Nanobody design against a Streptomycetaceae carrier domain-containing protein

The target is a carrier domain-containing protein from Streptomycetaceae, possibly just one domain of it.

Target sequence: MPVTAYPGLVAFIADKAEIPIEEVDPERTLEDLSLDSLTLIEIALYIQRAYGIEVPEGDLVLGQKLSEWAAYLDERSGR

Starting nanobody, numbered sequentially along the chain: DVQLVESGGGLVQPGGSLRLSCAASESIFRLRQMAWYRQGPGEQRELVAVISNKGSALYADSVKGRFTISRDNAKNMVYLLMSNLRPEDTAVYYCNRVDSEPWGQGTQVTVSS

Predicted structure:
């Protein structure tokens, strides 16, 4: 998982899912971690605060893998 | 009452080392992930390292291999051992829970020849 590029995001997700950070698997989805659409909104707000990246409604969804979240951020940050 | 007190910063030459300490209240610390952040001149605060309550850690790419986060759960302490310091590591360093308020005063680390 490209978790090392976004350790703050991984830590935020782990906190919401109440699991250790080492259990955040890039091949899983927020839905797999039993997180809901309210948490999706919280994560989008976190991304804005932490990385300055706006996440319009619908760009990221519960069913996407965490690796796809990282790829989305890479494209928006110019990485 | 919530309290975070960072210490251990200072002026150090490139290639040097420092160990930062963070004293946290039990209510902040117990069973929580703890993190070190830093804020350089004119920059936003960024996460440097995070450690789970069980001791697993993640690091920003810019410090991986040079910094080590650790914790002492009995004393409610978090540490950041910084090695091979570079001028770009110059910042005010803060400890906290992940993305949470309030913040402490921080501790200044200055890496300069």

None of these binders has been made or tested, so all structures and binding effects are predictions.

The first trial is S52E, in the binder's CDR2, where serine only grazes target I21 and E22. It seems that this swap, placed in the starting design, is unfavorable to predicted binding. The variant has no reliable modelled pose. Glutamate may be too long for this spot, and its charge could repel target E22.

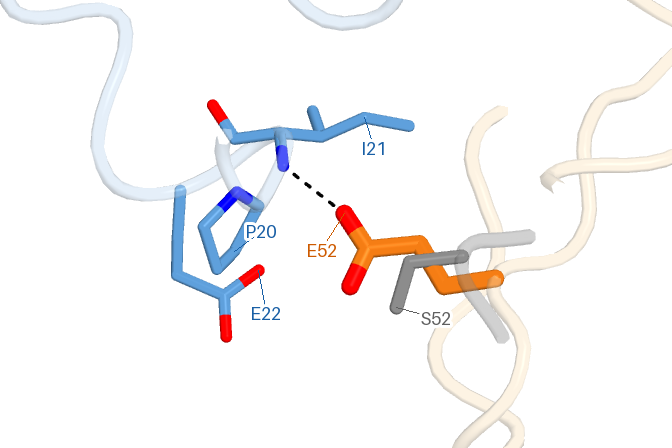
S52E near target P20, I21 and E22, with the old side chain gray, the new one orange and target residues blue. Dashes in these pictures mark polar contacts in a single prediction; the text follows the consensus of the predictions, so the two can differ.

Trial 2 is D99M, in CDR3. The binder's aspartate forms a salt bridge with target R49 and rests against F12 and Y46. The mutant is expected to bind less avidly than the current lead, still the starting design. Its placement is uncertain. Methionine could suit the aromatic neighbors but cannot pair with arginine, which probably matters more.

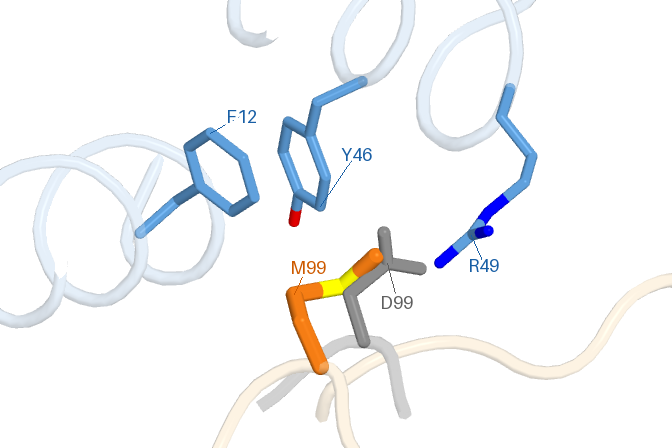
D99M with target F12, Y46 and R49.

Trial 3, S52I, returns to the serine at the edge of target I21 and E22. Predicted engagement of the target wanes, and no dependable pose emerges. Since an acidic and a hydrophobic replacement both lose ground, the position may need a small side chain or serine's hydroxyl.

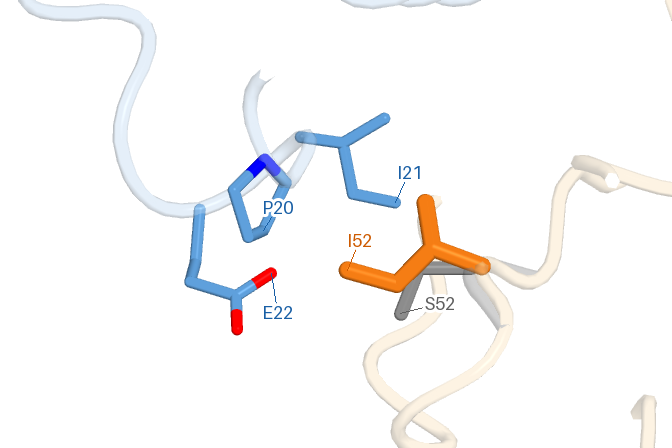
S52I overlaid on the earlier pose, with target P20, I21 and E22.

Trial 4 is L58I. This CDR2 leucine sits against a hydrophobic patch formed by target P7, V10 and I21. With the current lead as the baseline, the swap lowers predicted affinity. The variant cannot be placed with confidence. Isoleucine matches leucine in size but branches nearer the backbone, suggesting that the patch is sensitive to shape.

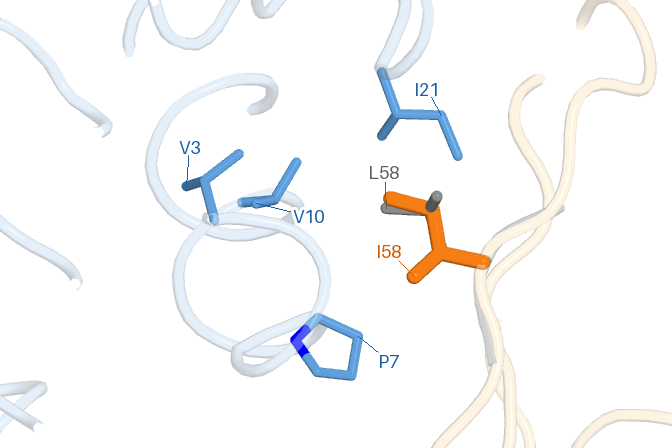
L58I with target V3, P7, V10 and I21.

Trial 5 is S100A, at a CDR3 serine with no consistent target contact. In a word, the predicted effect is neutral. Alanine also stays clear of the target, so the hydroxyl probably contributes little. The swap is not kept.

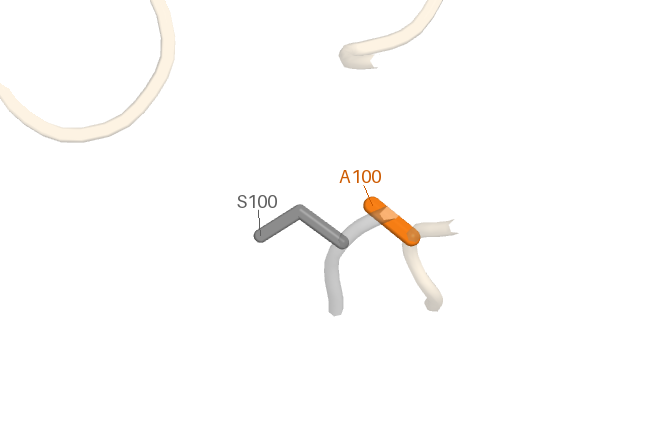
S100A, with no target residue close enough to draw.

Trial 6, S56R, replaces a CDR2 serine that hydrogen bonds to target E22. In the current lead, the swap appears unfavorable to predicted binding. No trustworthy pose results. Arginine could in principle pair with glutamate, but it may be too long to do so from a position that serine already bridges.

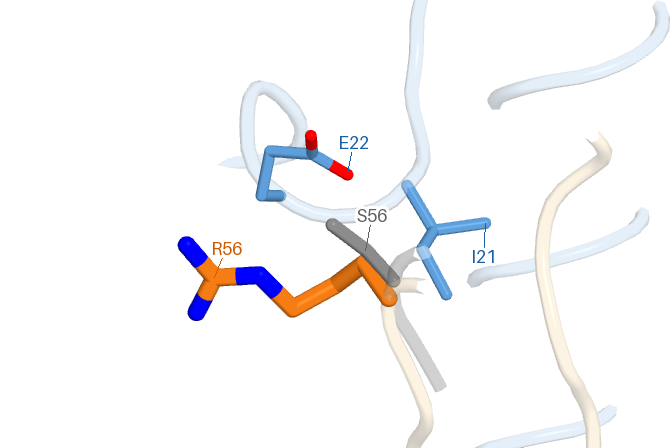
S56R with target I21 and E22.

Trial 7 is D99K, at the binder aspartate that pairs with target R49 beside F12 and Y46. The mutant is predicted to bind less avidly than the current lead, and its pose is unresolved. Like methionine, lysine gives up the salt bridge, and it may also be repelled by the arginine.

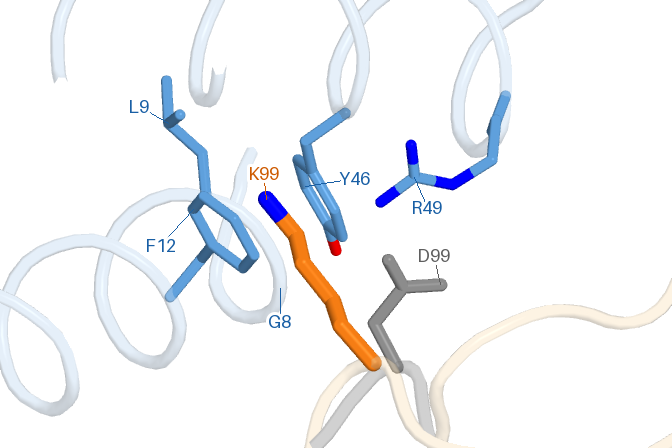
D99K overlaid on the earlier pose, with target G8, L9, F12, Y46 and R49.

Trial 8 is A57V, where a CDR2 alanine just brushes target I21. Modelled engagement of the target weakens, with no clear pose for the variant. So light a contact does not explain the loss, though a branched side chain might disturb the binder's neighboring S56 and L58.

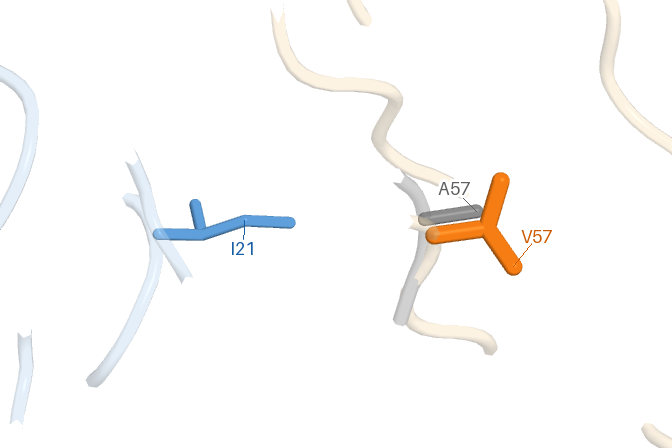
A57V with target I21.

Trial 9, R32P, replaces a CDR1 arginine that forms a salt bridge with target D15. Relative to the current lead, predicted affinity stays about at baseline. Proline makes no lasting contact, and the binder shifts. Its S52 and the backbone of its N53 now hydrogen bond to target D15, while its Q33 trades a hydrogen bond to the target's A11 backbone for contact with F12. Binder L47 and V50 lose touch with target G8 and A11, respectively. These gains and losses plausibly cancel, and the swap is not kept.

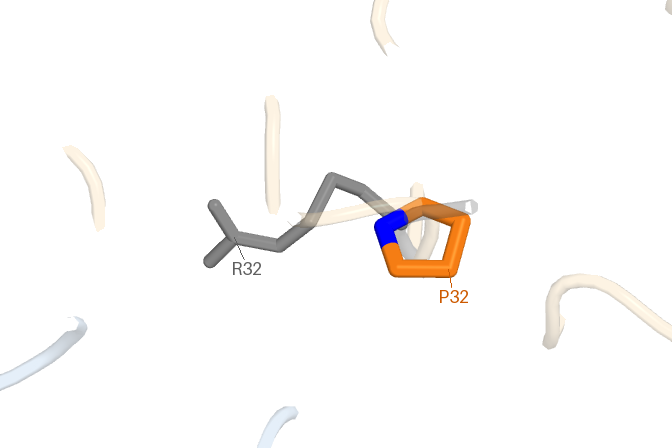
R32P with the old binder overlaid on the new pose and no target residue close enough to draw.

Trial 10 is L58P, at the binder leucine covering target P7, V10 and I21. The one-word summary of the prediction is worse. The model finds no convincing placement. Proline reaches less far than leucine and constrains the backbone, so it likely leaves the patch poorly covered.

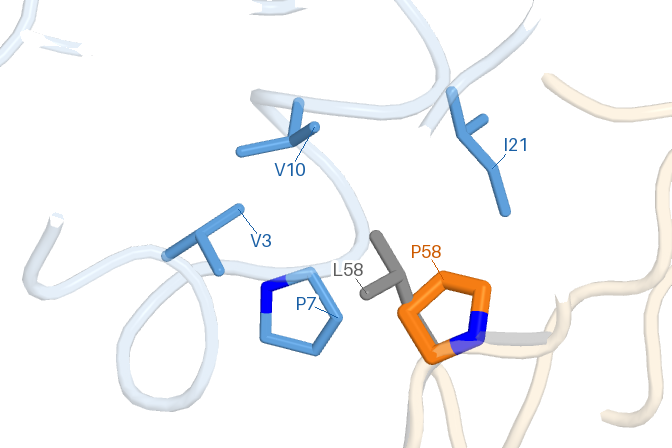
L58P overlaid on the earlier pose, with target V3, P7, V10 and I21.

Trial 11 is R32H, again at the binder arginine paired with target D15. It seems that this swap is unfavorable to predicted binding in the current lead. The pose is uncertain. Histidine is shorter and mostly uncharged, but losing the salt bridge cannot be the whole reason, because proline loses it too at no clear cost.

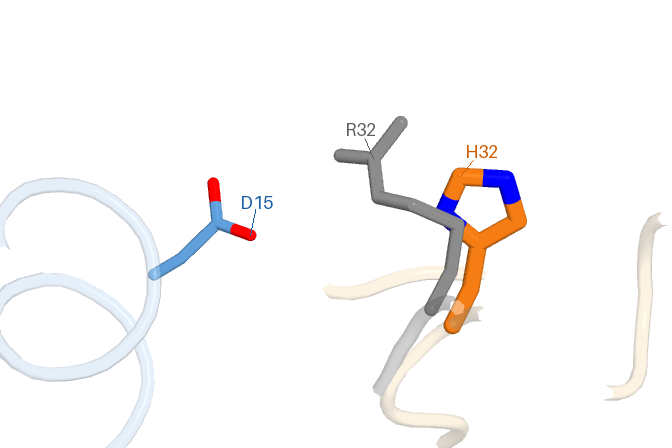
R32H with target D15.

Trial 12, V98T, changes a CDR3 valine lying against target A11 and F12. The mutant is expected to bind more avidly than the current lead. Threonine keeps both contacts and adds target D15. Elsewhere, binder R97 gains a salt bridge to D15, binder Q33 also meets D15, and binder V50 reaches target I21. Trading a methyl for a hydroxyl probably suits the nearby acid while preserving valine's shape. This variant becomes the current lead.

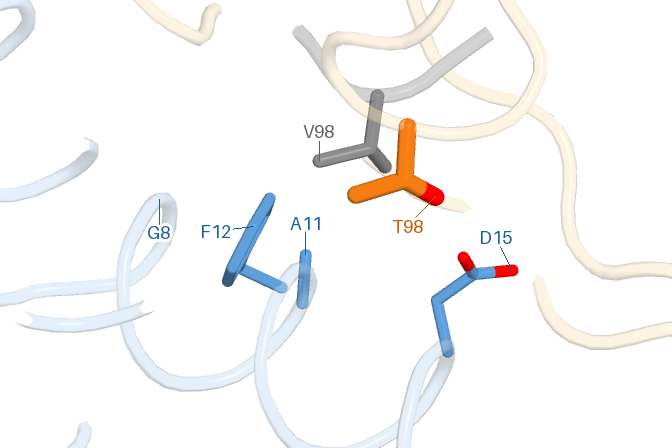
V98T with target G8, A11, F12 and D15.

Trial 13 is Q33N, in CDR1. The binder's glutamine hydrogen bonds to the backbone of target A11 and touches D15. Predicted engagement of the target intensifies. Asparagine instead hydrogen bonds to the backbone of target I19 and I21 and nestles against P20 and I21. Binder T98 gains a hydrogen bond to target D15, while binder S56 loses its bond to E22. The shorter amide seems well matched to the exposed backbone of this target loop. Q33N joins V98T in the current lead.

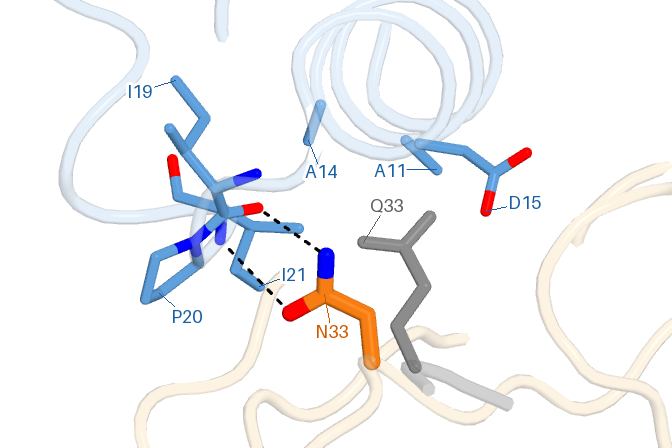
Q33N with target A11, A14, D15, I19, P20 and I21.

Trial 14 repeats R32H in this new background, where the binder's arginine still pairs with target D15. Against the current lead, the swap leaves predicted affinity roughly at baseline. Histidine hydrogen bonds to the backbone of target E18 and lies along E18, I19 and P20. Those contacts may offset the lost salt bridge, and the contrast with trial 11 shows that a swap's effect can depend on its surroundings. R32 stays.

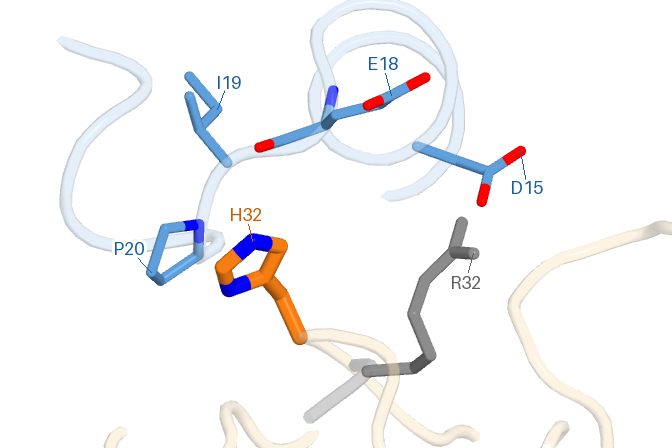
R32H with target D15, E18, I19 and P20.

Trial 15 is T98H. The binder's threonine touches target A11 and hydrogen bonds to D15. Summed up in a word, the prediction is better. Histidine gives up A11 but keeps the hydrogen bond and also rests against D15, while the binder's framework Q44 gains contact with target R49. As with threonine, a polar partner for D15 seems to help, and the ring may fit against it more fully. The current lead now carries N33 and H98.

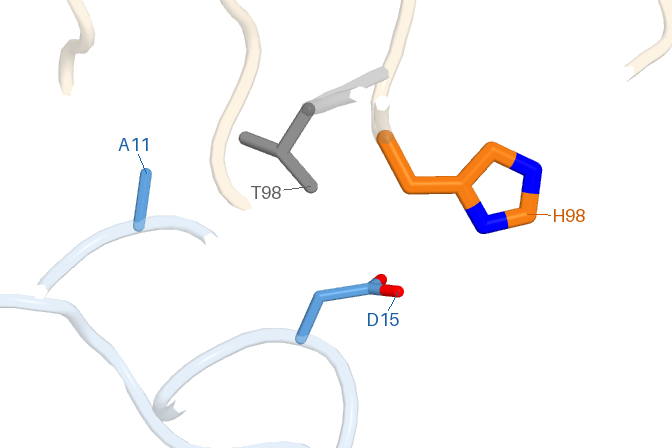
T98H with target A11 and D15.

Trial 16 is D99P, at the binder aspartate that still forms a salt bridge with target R49. Placed in the current lead, the swap looks unfavorable to predicted binding. Proline settles against target F12 and Y46 but has no charge to offer R49. Together with methionine and lysine, this suggests that nonpolar contact cannot replace the ion pair.

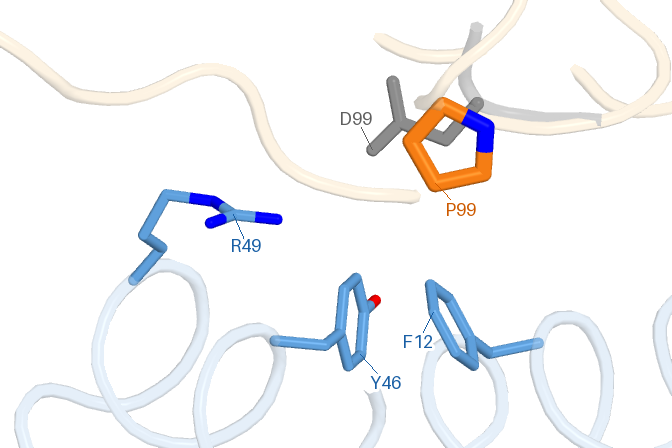
D99P with target F12, Y46 and R49.

Trial 17 is L58F, where the binder's leucine now contacts target T4 as well as P7, V10 and I21. The mutant is predicted to bind far less avidly than the current lead, and it has no credible pose. The ring is probably too bulky. With isoleucine and proline also losing ground, the patch appears to select for leucine's particular shape.

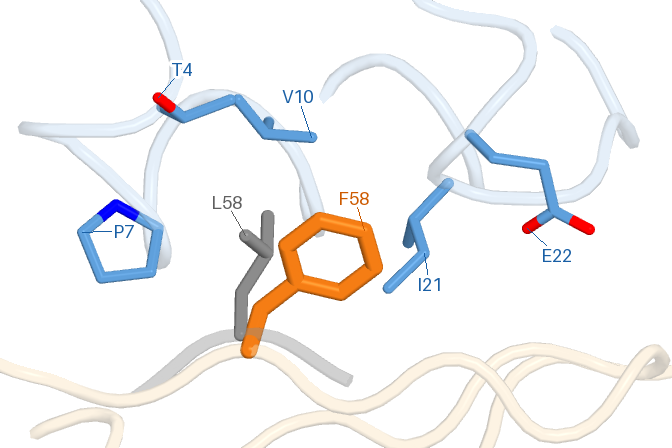
L58F overlaid on the earlier pose, with target T4, P7, V10, I21 and E22.

Trial 18, K54I, changes a CDR2 lysine in only marginal contact with target E22. Computed engagement of the target wanes. Isoleucine does lie against E22, but a hydrophobic group is likely a poor neighbor for a carboxylate, and any longer-range attraction from lysine is gone.

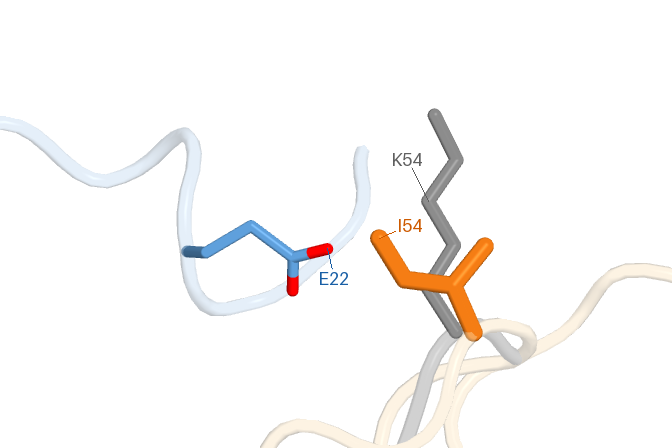
K54I with target E22.

Trial 19 is N33I. The binder's asparagine hydrogen bonds to the backbone of target I19 and I21 and contacts P20 and I21. With the current lead as the baseline, the swap sharply lowers predicted affinity. The variant cannot be positioned reliably. Isoleucine is similar in size but lacks the amide of asparagine and glutamine, so side-chain hydrogen bonding probably anchors this position.

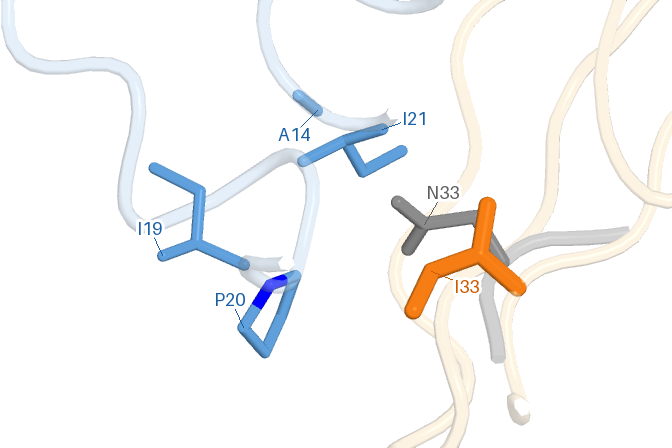
N33I overlaid on the earlier pose, with target A14, I19, P20 and I21.

The best design overall comes from trial 15 and differs from the start by Q33N and V98H, the latter reached through threonine. It is predicted to bind far better than the starting nanobody, although its modelled interface is only moderately confident.

Final sequence: DVQLVESGGGLVQPGGSLRLSCAASESIFRLRNMAWYRQGPGEQRELVAVISNKGSALYADSVKGRFTISRDNAKNMVYLLMSNLRPEDTAVYYCNRHDSEPWGQGTQVTVSS

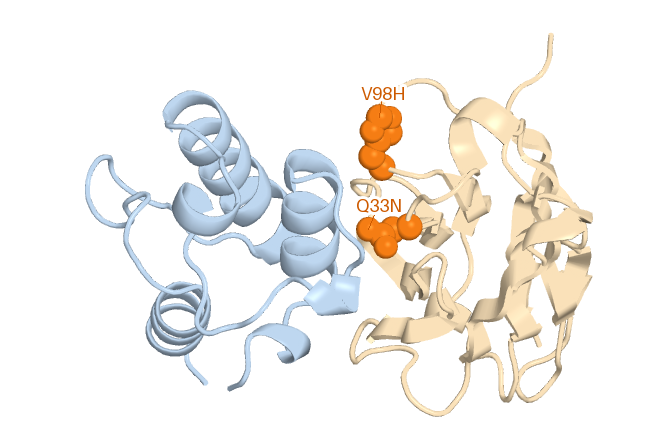
The final complex, with the target pale blue, the binder pale orange and the changed side chains as orange spheres.

The predictions favor a binder that combines well-placed polar groups with a closely fitted hydrophobic contact. Binder position 33 wants a short amide for the backbone of target I19 and I21. Position 98 wants a hydrogen-bonding partner for target D15, with histidine ahead of threonine and threonine ahead of valine. Position 99 does best as aspartate, paired with target R49. Leucine at 58 fits the patch of target T4, P7, V10 and I21, flanked by binder L47 on target P7 and G8 and binder V50 on target A11 and I21.

Around target P20, I21 and E22, the predictions favor keeping the binder's S52, S56 and A57 small and retaining K54. Binder position 100 tolerates alanine, and position 32 accepts some changes depending on context, though neither yields a gain. The swaps to avoid are those that remove the acid at 99, reshape the leucine at 58, add bulk at 52, 56 or 57, or put a hydrophobic side chain at 33 or 54.